# Shaping a nanobody against a STAS/SEC14 domain protein

The surface this nanobody covers is built mostly from helices, with some strand and loop residues alongside, and is largely hydrophobic with scattered charges. It belongs to a STAS/SEC14 domain-containing protein from Pseudomonadaceae. All structures and changes in binding described here come from computation, not from experiment.

Target sequence: MFHVTRIGDKRIDVDFSGKLDSNEMRFALDELMRKSEGITHGQMLFRVGDFDMPTLGAVGVELSRIPQMFRFMRRFDRCAVVCAKEWVRKASEIEGALIPGLTVRAFDQHQSTEAHDWLEGAL

Starting nanobody: QVQLVESGGGLVQPGGSLRLSCAASGFTFRYYFMYWVRQAPGKGPEWLSHMNPDGSQKKYTDSVKGRFTISRDNAKNTLYLQMNSLKPDDTAVYYCVALGFLGFTEPYWGQGTQVTVSS

Numbering runs sequentially along each chain and follows no antibody scheme. Every edit is made in the nanobody, and each design is compared with the parent sequence, meaning the best so far.

## 1. Tyr32 to Phe

Problem: What happens when Tyr32 in CDR1 becomes Phe?

Solution: The design is predicted to bind more weakly. Tyr32 grazes target Ile94 and Leu98, while Phe, lacking the hydroxyl, grazes only Ile94. So small a contact change does not explain the result well. Tyr32 stays.

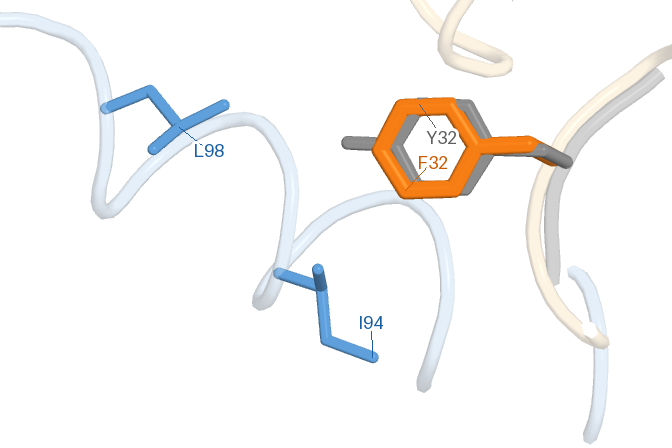
Tyr32 to Phe beside target Ile94 and Leu98, with the old side chain gray, the new one orange and target residues blue. Here and below, any dashes link polar atoms that lie close in one sampled model; the description keeps to bonds found in a majority of the models.

## 2. Tyr35 to Phe, Phe101 to Glu

Problem: What follows from Tyr35 to Phe in CDR1 together with Phe101 to Glu in CDR3?

Solution: This is a far poorer predicted binder, with no reliable placement on the target. In the parent sequence, Tyr35 rests on target Val59, and Phe101 sits among target Val48, Phe51, Trp87 and Val88. Burying a carboxylate in that greasy pocket is the likelier problem, although the edits are not separated. Both are dropped.

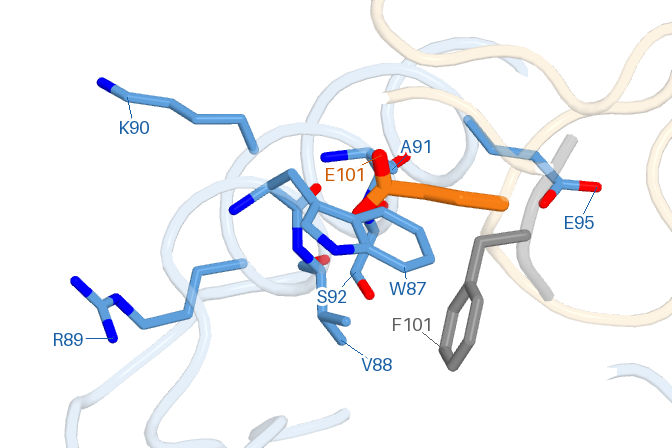
Phe101 to Glu, laid onto the parent's pose, near target Trp87, Val88, Ala91, Ser92 and Glu95.

## 3. Gln57 to Leu, Tyr108 to Leu

Problem: How does the nanobody fare with Gln57 to Leu in CDR2 and Tyr108 to Leu in CDR3?

Solution: It is predicted to bind more weakly. Gln57 hydrogen-bonds to target Asp52 and the backbone of Phe51 and Met53, whereas Leu can only lean on Met53. Leu108 gives up a faint contact with target Leu98, and binder Asp54 loses hold of target Trp87. The lost hydrogen bonds plausibly contribute, and neither edit is kept.

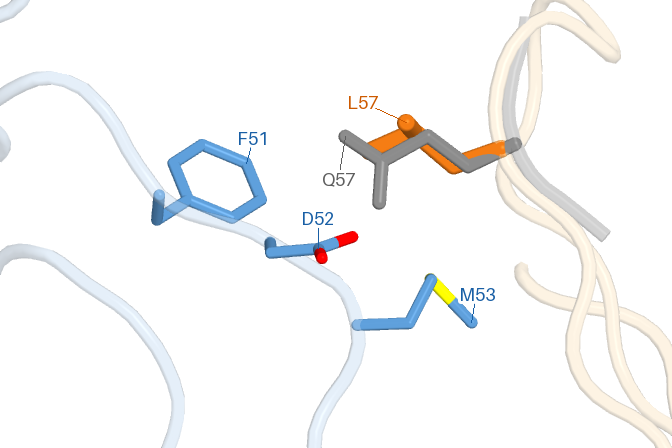
Gln57 to Leu beside target Phe51, Asp52 and Met53.

## 4. Lys59 to Ser, Gly103 to Asn

Problem: What do Lys59 to Ser in CDR2 and Gly103 to Asn in CDR3 do?

Solution: The pair makes a poorer predicted binder. Ser59 removes a positive charge near target Lys19 but also gives up contact with Met53. Asn103 keeps the backbone hydrogen bond to target Glu95, adds a bond to Glu62 and touches Ile66. These gains may be outweighed by the loss at Met53 and of binder Asp54's bond to target Trp87. The parent sequence stands.

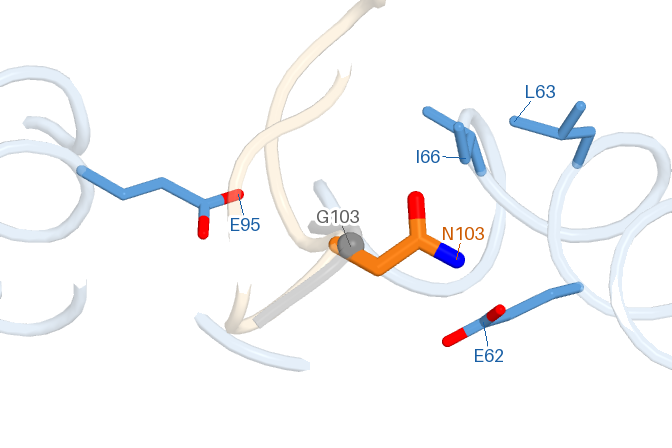
Gly103 to Asn among target Glu62, Leu63, Ile66 and Glu95.

## 5. Leu99 to Phe, Thr105 to Phe

Problem: What is the effect of Leu99 to Phe and Thr105 to Phe, both in CDR3?

Solution: The design is predicted to bind more weakly. Phe99 extends beyond target Leu63 to Glu62 and Ile66. Phe105 adds contact with target Phe70 but loses the hydrogen bonds Thr105 makes to Glu95. Extra hydrophobic contact may not repay the lost polar partners of that carboxylate. Both edits are set aside.

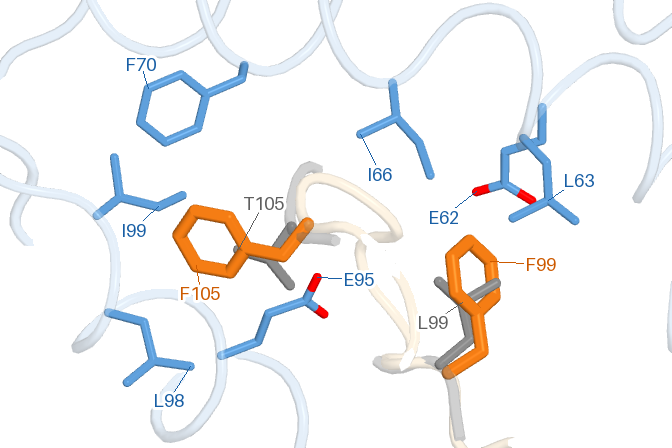
Leu99 to Phe and Thr105 to Phe with target Glu62, Leu63, Ile66, Phe70, Glu95, Leu98 and Ile99.

## 6. Tyr35 to Arg

Problem: What happens when Tyr35 in CDR1 becomes Arg?

Solution: The design is predicted to bind more tightly. Arg keeps the contact with target Val59 and reaches Glu62 to form a salt bridge, a likely source of the gain. Binder Trp47 also picks up target Val59, while binder His50 and Lys59 meet target Pro54. This becomes the parent sequence.

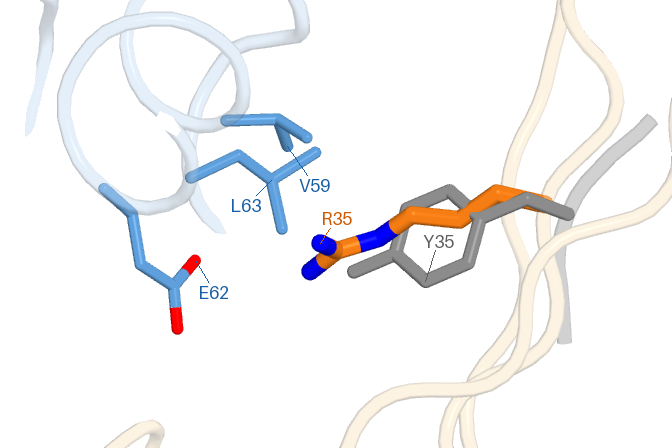
Tyr35 to Arg beside target Val59, Glu62 and Leu63.

## 7. Phe33 to Asp, Gly100 to Leu

Problem: What follows from Phe33 to Asp in CDR1 with Gly100 to Leu in CDR3?

Solution: The result is a better predicted binder. Asp33 gives up most of Phe's contact with target Met53 and Trp87. Gly100 only brushes target Glu95, but Leu lies against Ala91, Ile94 and Glu95, and binder Phe101 now reaches target Phe16. Covering that helix face plausibly helps, though neither edit can be credited alone. Both are carried forward.

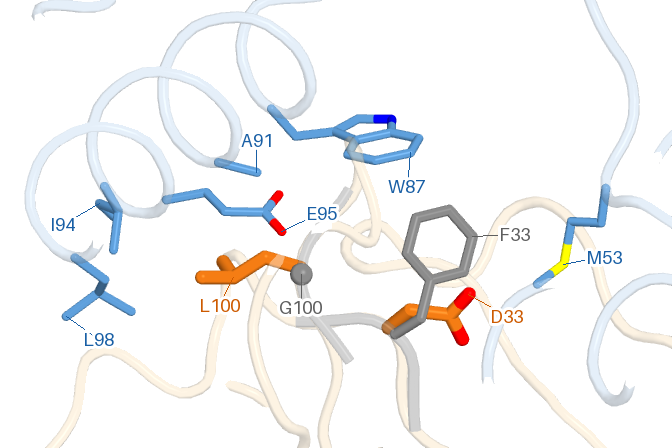
Gly100 to Leu and Phe33 to Asp with target Met53, Trp87, Ala91, Ile94, Glu95 and Leu98.

## 8. Tyr31 to Leu, Lys59 to Asp

Problem: What do Tyr31 to Leu in CDR1 and Lys59 to Asp in CDR2 bring?

Solution: The design is predicted to bind more weakly. Leu31 retains target Trp87, Lys90 and Ala91 but loses Ile94. Asp59 turns a like-charge encounter with target Lys19 into a salt bridge, yet leaves Met53, as Ser did. Binder Arg30 also comes close to the similarly charged target Lys90. An exposed salt bridge may be worth less than the lost packing, and neither edit is kept.

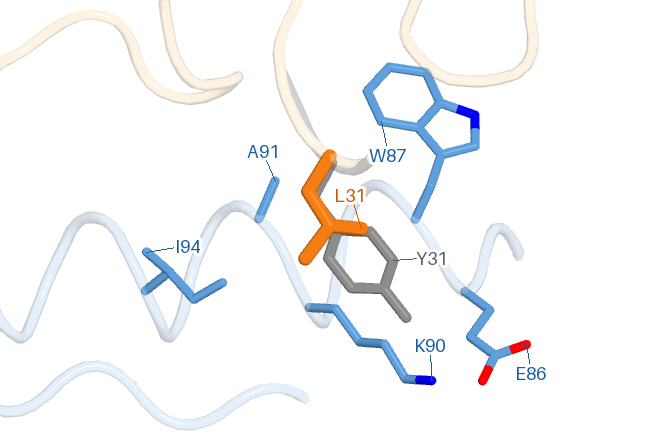
Tyr31 to Leu beside target Glu86, Trp87, Lys90, Ala91 and Ile94.

## 9. Tyr32 to Ile, Glu106 to Gln

Problem: How do Tyr32 to Ile in CDR1 and Glu106 to Gln in CDR3 fare?

Solution: They give a much poorer predicted binder, whose position on the target is uncertain. In the parent sequence, Tyr32 skims target Ile94 and Glu106 lies against target Ile66. These modest contacts do not account for so large an effect. The parent sequence is retained.

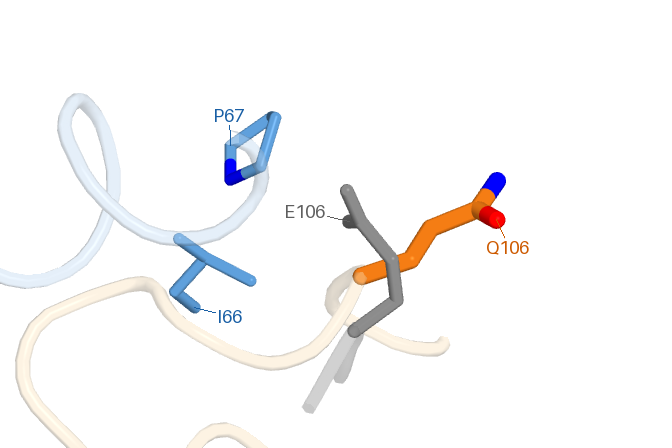
Glu106 to Gln, laid onto the parent's pose, near target Ile66 and Pro67.

## 10. Asp54 to Leu

Problem: What happens when Asp54 in CDR2 becomes Leu?

Solution: The design is predicted to bind about as tightly as before. Leu still touches target Trp87 but cannot hydrogen-bond to it as Asp does. That bond seems dispensable, or else hydrophobic contact makes up for it. Asp54 stays.

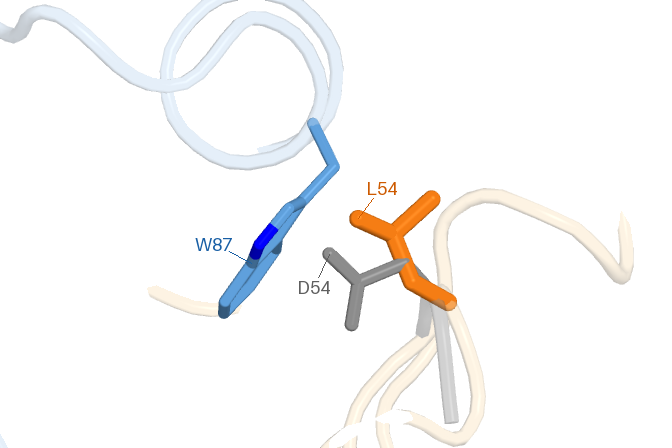
Asp54 to Leu beside target Trp87.

## 11. Glu106 to Ser, Pro107 to Thr

Problem: What comes of Glu106 to Ser and Pro107 to Thr in CDR3?

Solution: The nanobody is predicted to bind far more weakly. Glu106 rests on target Ile66 and Pro107 on Leu63, but their replacements make only glancing contact. Binder Leu99 also loses target Leu63. CDR3 seems to loosen from this helix, perhaps partly because proline no longer restrains the backbone. Both edits are dropped.

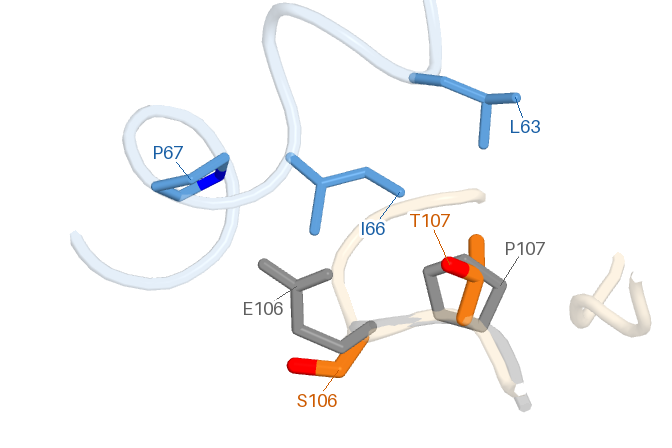
Pro107 to Thr and Glu106 to Ser with target Leu63, Ile66 and Pro67.

## 12. Tyr32 to Ile, Leu99 to Met

Problem: What is the effect of Tyr32 to Ile in CDR1 with Leu99 to Met in CDR3?

Solution: This is a far poorer predicted binder. Met99 keeps target Leu63 and adds Glu62, while binder Arg35 loses its salt bridge to Glu62. Ile32 skims target Ala91 instead of Ile94, and neighboring Tyr31 loses both of those residues. Tyr32 may therefore help position CDR1, which would fit its other replacements too. Neither edit is kept.

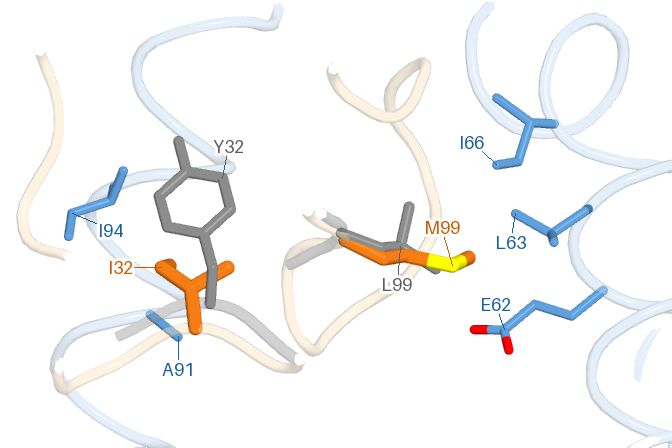
Leu99 to Met and Tyr32 to Ile with target Glu62, Leu63, Ile66, Ala91 and Ile94.

## 13. Arg35 to Phe, Thr105 to Asn

Problem: What do Arg35 to Phe in CDR1 and Thr105 to Asn in CDR3 do?

Solution: The design is about as good a predicted binder as the parent sequence. Phe35 keeps target Val59 and trades the Glu62 salt bridge for contact with Leu56. Asn105 touches fewer hydrophobic residues than Thr but still hydrogen-bonds to target Glu95. The salt bridge appears replaceable, though opposing effects could be canceling. The parent sequence stands.

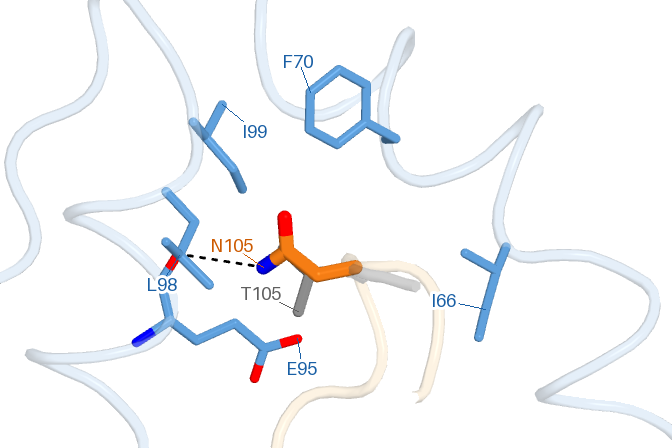
Thr105 to Asn among target Ile66, Phe70, Glu95, Leu98 and Ile99.

## 14. Pro53 to Phe, Leu100 to Gly

Problem: What follows from Pro53 to Phe in CDR2 and Leu100 to Gly in CDR3?

Solution: The design is predicted to bind much more weakly, and no dependable complex emerges. Pro53 sits against target Trp87, where a large ring may not fit. Gly100 removes the side chain covering target Ala91, Ile94 and Glu95. Earlier designs dock with Gly100, albeit alongside Phe33, so that edit may not be the whole cause. Both are dropped.

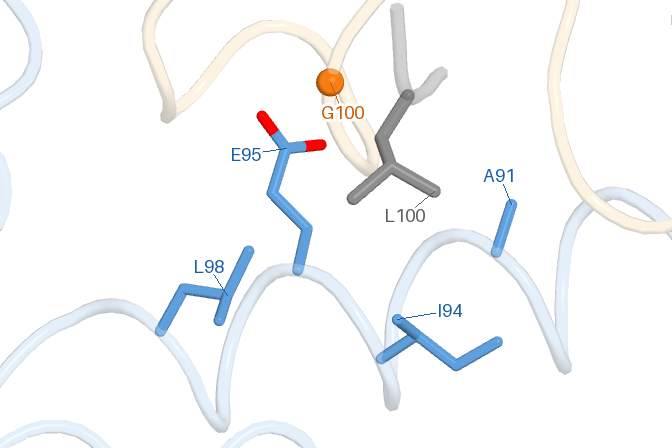
Leu100 to Gly, laid onto the parent's pose, near target Ala91, Ile94, Glu95 and Leu98.

## 15. Phe101 to Ile

Problem: What happens when Phe101 in CDR3 becomes Ile?

Solution: It makes a poorer predicted binder. Ile keeps target Phe51 and Trp87 and gains Ala91 and Ser92, but no longer reaches Phe16, Val48 or Val88. Both side chains are hydrophobic, so the pocket seems to need the ring's reach and shape as well. Phe101 stays.

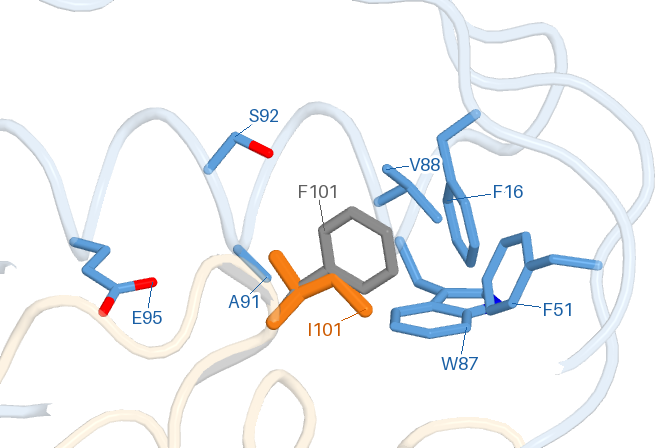
Phe101 to Ile among target Phe16, Phe51, Trp87, Val88, Ala91, Ser92 and Glu95.

## 16. Arg35 to Tyr, Leu99 to Gly

Problem: How does the nanobody fare with Arg35 to Tyr in CDR1 and Leu99 to Gly in CDR3?

Solution: It is predicted to bind more tightly. Tyr35 keeps target Val59 without the Glu62 salt bridge, Gly99 gives up target Leu63, and binder His50 loses target Pro54 and Leu56. These losses do not explain a gain. Glycine might relieve crowding or let CDR3 settle, but it is not tested alone. This becomes the parent sequence.

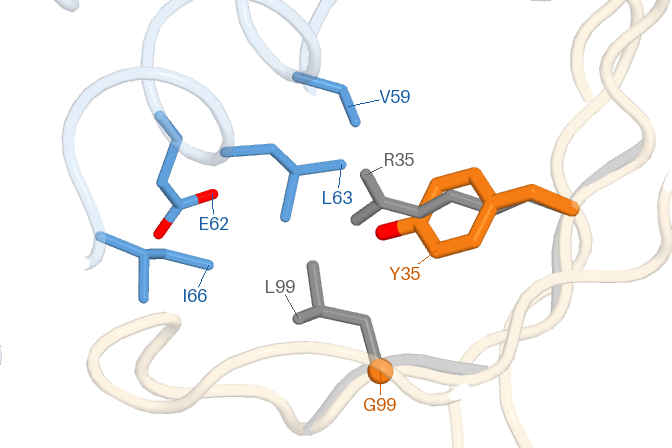
Arg35 to Tyr and Leu99 to Gly with target Val59, Glu62, Leu63 and Ile66.

## 17. Tyr35 to Asn, Thr105 to Val

Problem: What comes of Tyr35 to Asn in CDR1 with Thr105 to Val in CDR3?

Solution: The pair yields a far poorer predicted binder that cannot be placed with confidence. Asn is shorter and more polar than the Tyr resting on target Val59. Val resembles Thr in shape but lacks the hydroxyl that bonds to target Glu95. Either change could be responsible, and neither is kept.

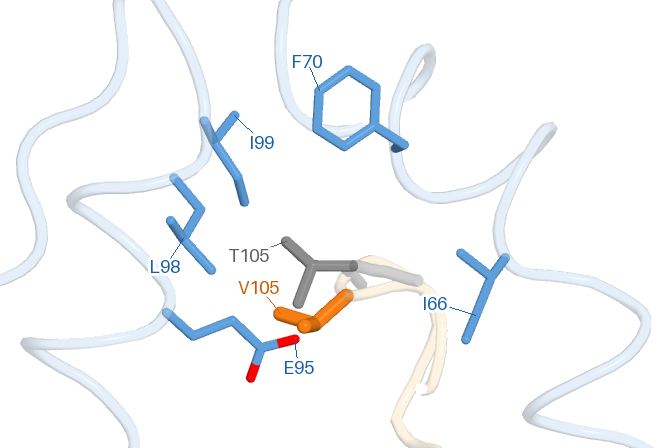
Thr105 to Val, laid onto the parent's pose, near target Ile66, Phe70, Glu95, Leu98 and Ile99.

## What this target wants

The best overall is design 16, a far better predicted binder than the starting nanobody, with a confidently modelled interface. It carries Phe33 to Asp, Leu99 to Gly and Gly100 to Leu, with position 35 back at Tyr.

Final nanobody: QVQLVESGGGLVQPGGSLRLSCAASGFTFRYYDMYWVRQAPGKGPEWLSHMNPDGSQKKYTDSVKGRFTISRDNAKNTLYLQMNSLKPDDTAVYYCVAGLFLGFTEPYWGQGTQVTVSS

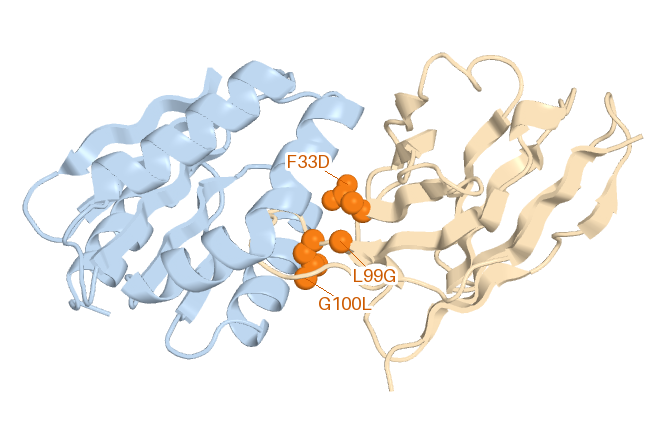
The final complex, with the target pale blue, the nanobody pale orange and side chains that differ from the start as orange spheres.

The predictions favor an interface carried by CDR3. Phe101 fills the pocket formed by target Phe16, Val48, Phe51, Trp87 and Val88, with hydrophobic Leu100, Leu102 and Phe104 covering the surface nearby. The backbone of binder residues 102 to 105 hydrogen-bonds to target Glu95, and a small polar side chain such as Thr suits position 105. Glu106 and Pro107 lie against target Ile66 and Leu63, while Gly99 is favored in combination with Tyr35.

Outside CDR3, the predictions favor Tyr31 over the target's Trp87 to Ile94 stretch, Tyr32 beside it, and compact Pro53 against target Trp87. Gln57 and Lys59 contact target Met53, with Gln also bonding to its backbone. Position 35 accepts a large side chain (Tyr, Arg or Phe) over target Val59, and position 54 tolerates Asp or Leu.

The predictions argue against a smaller or charged residue at 101, replacing Tyr32, adding bulk at 53 or 99, losing polarity at 57 or 105, and changing 106 and 107 together. Most of these warnings come from paired edits and are tentative, while those on Tyr32 and Phe101 also have single edits behind them.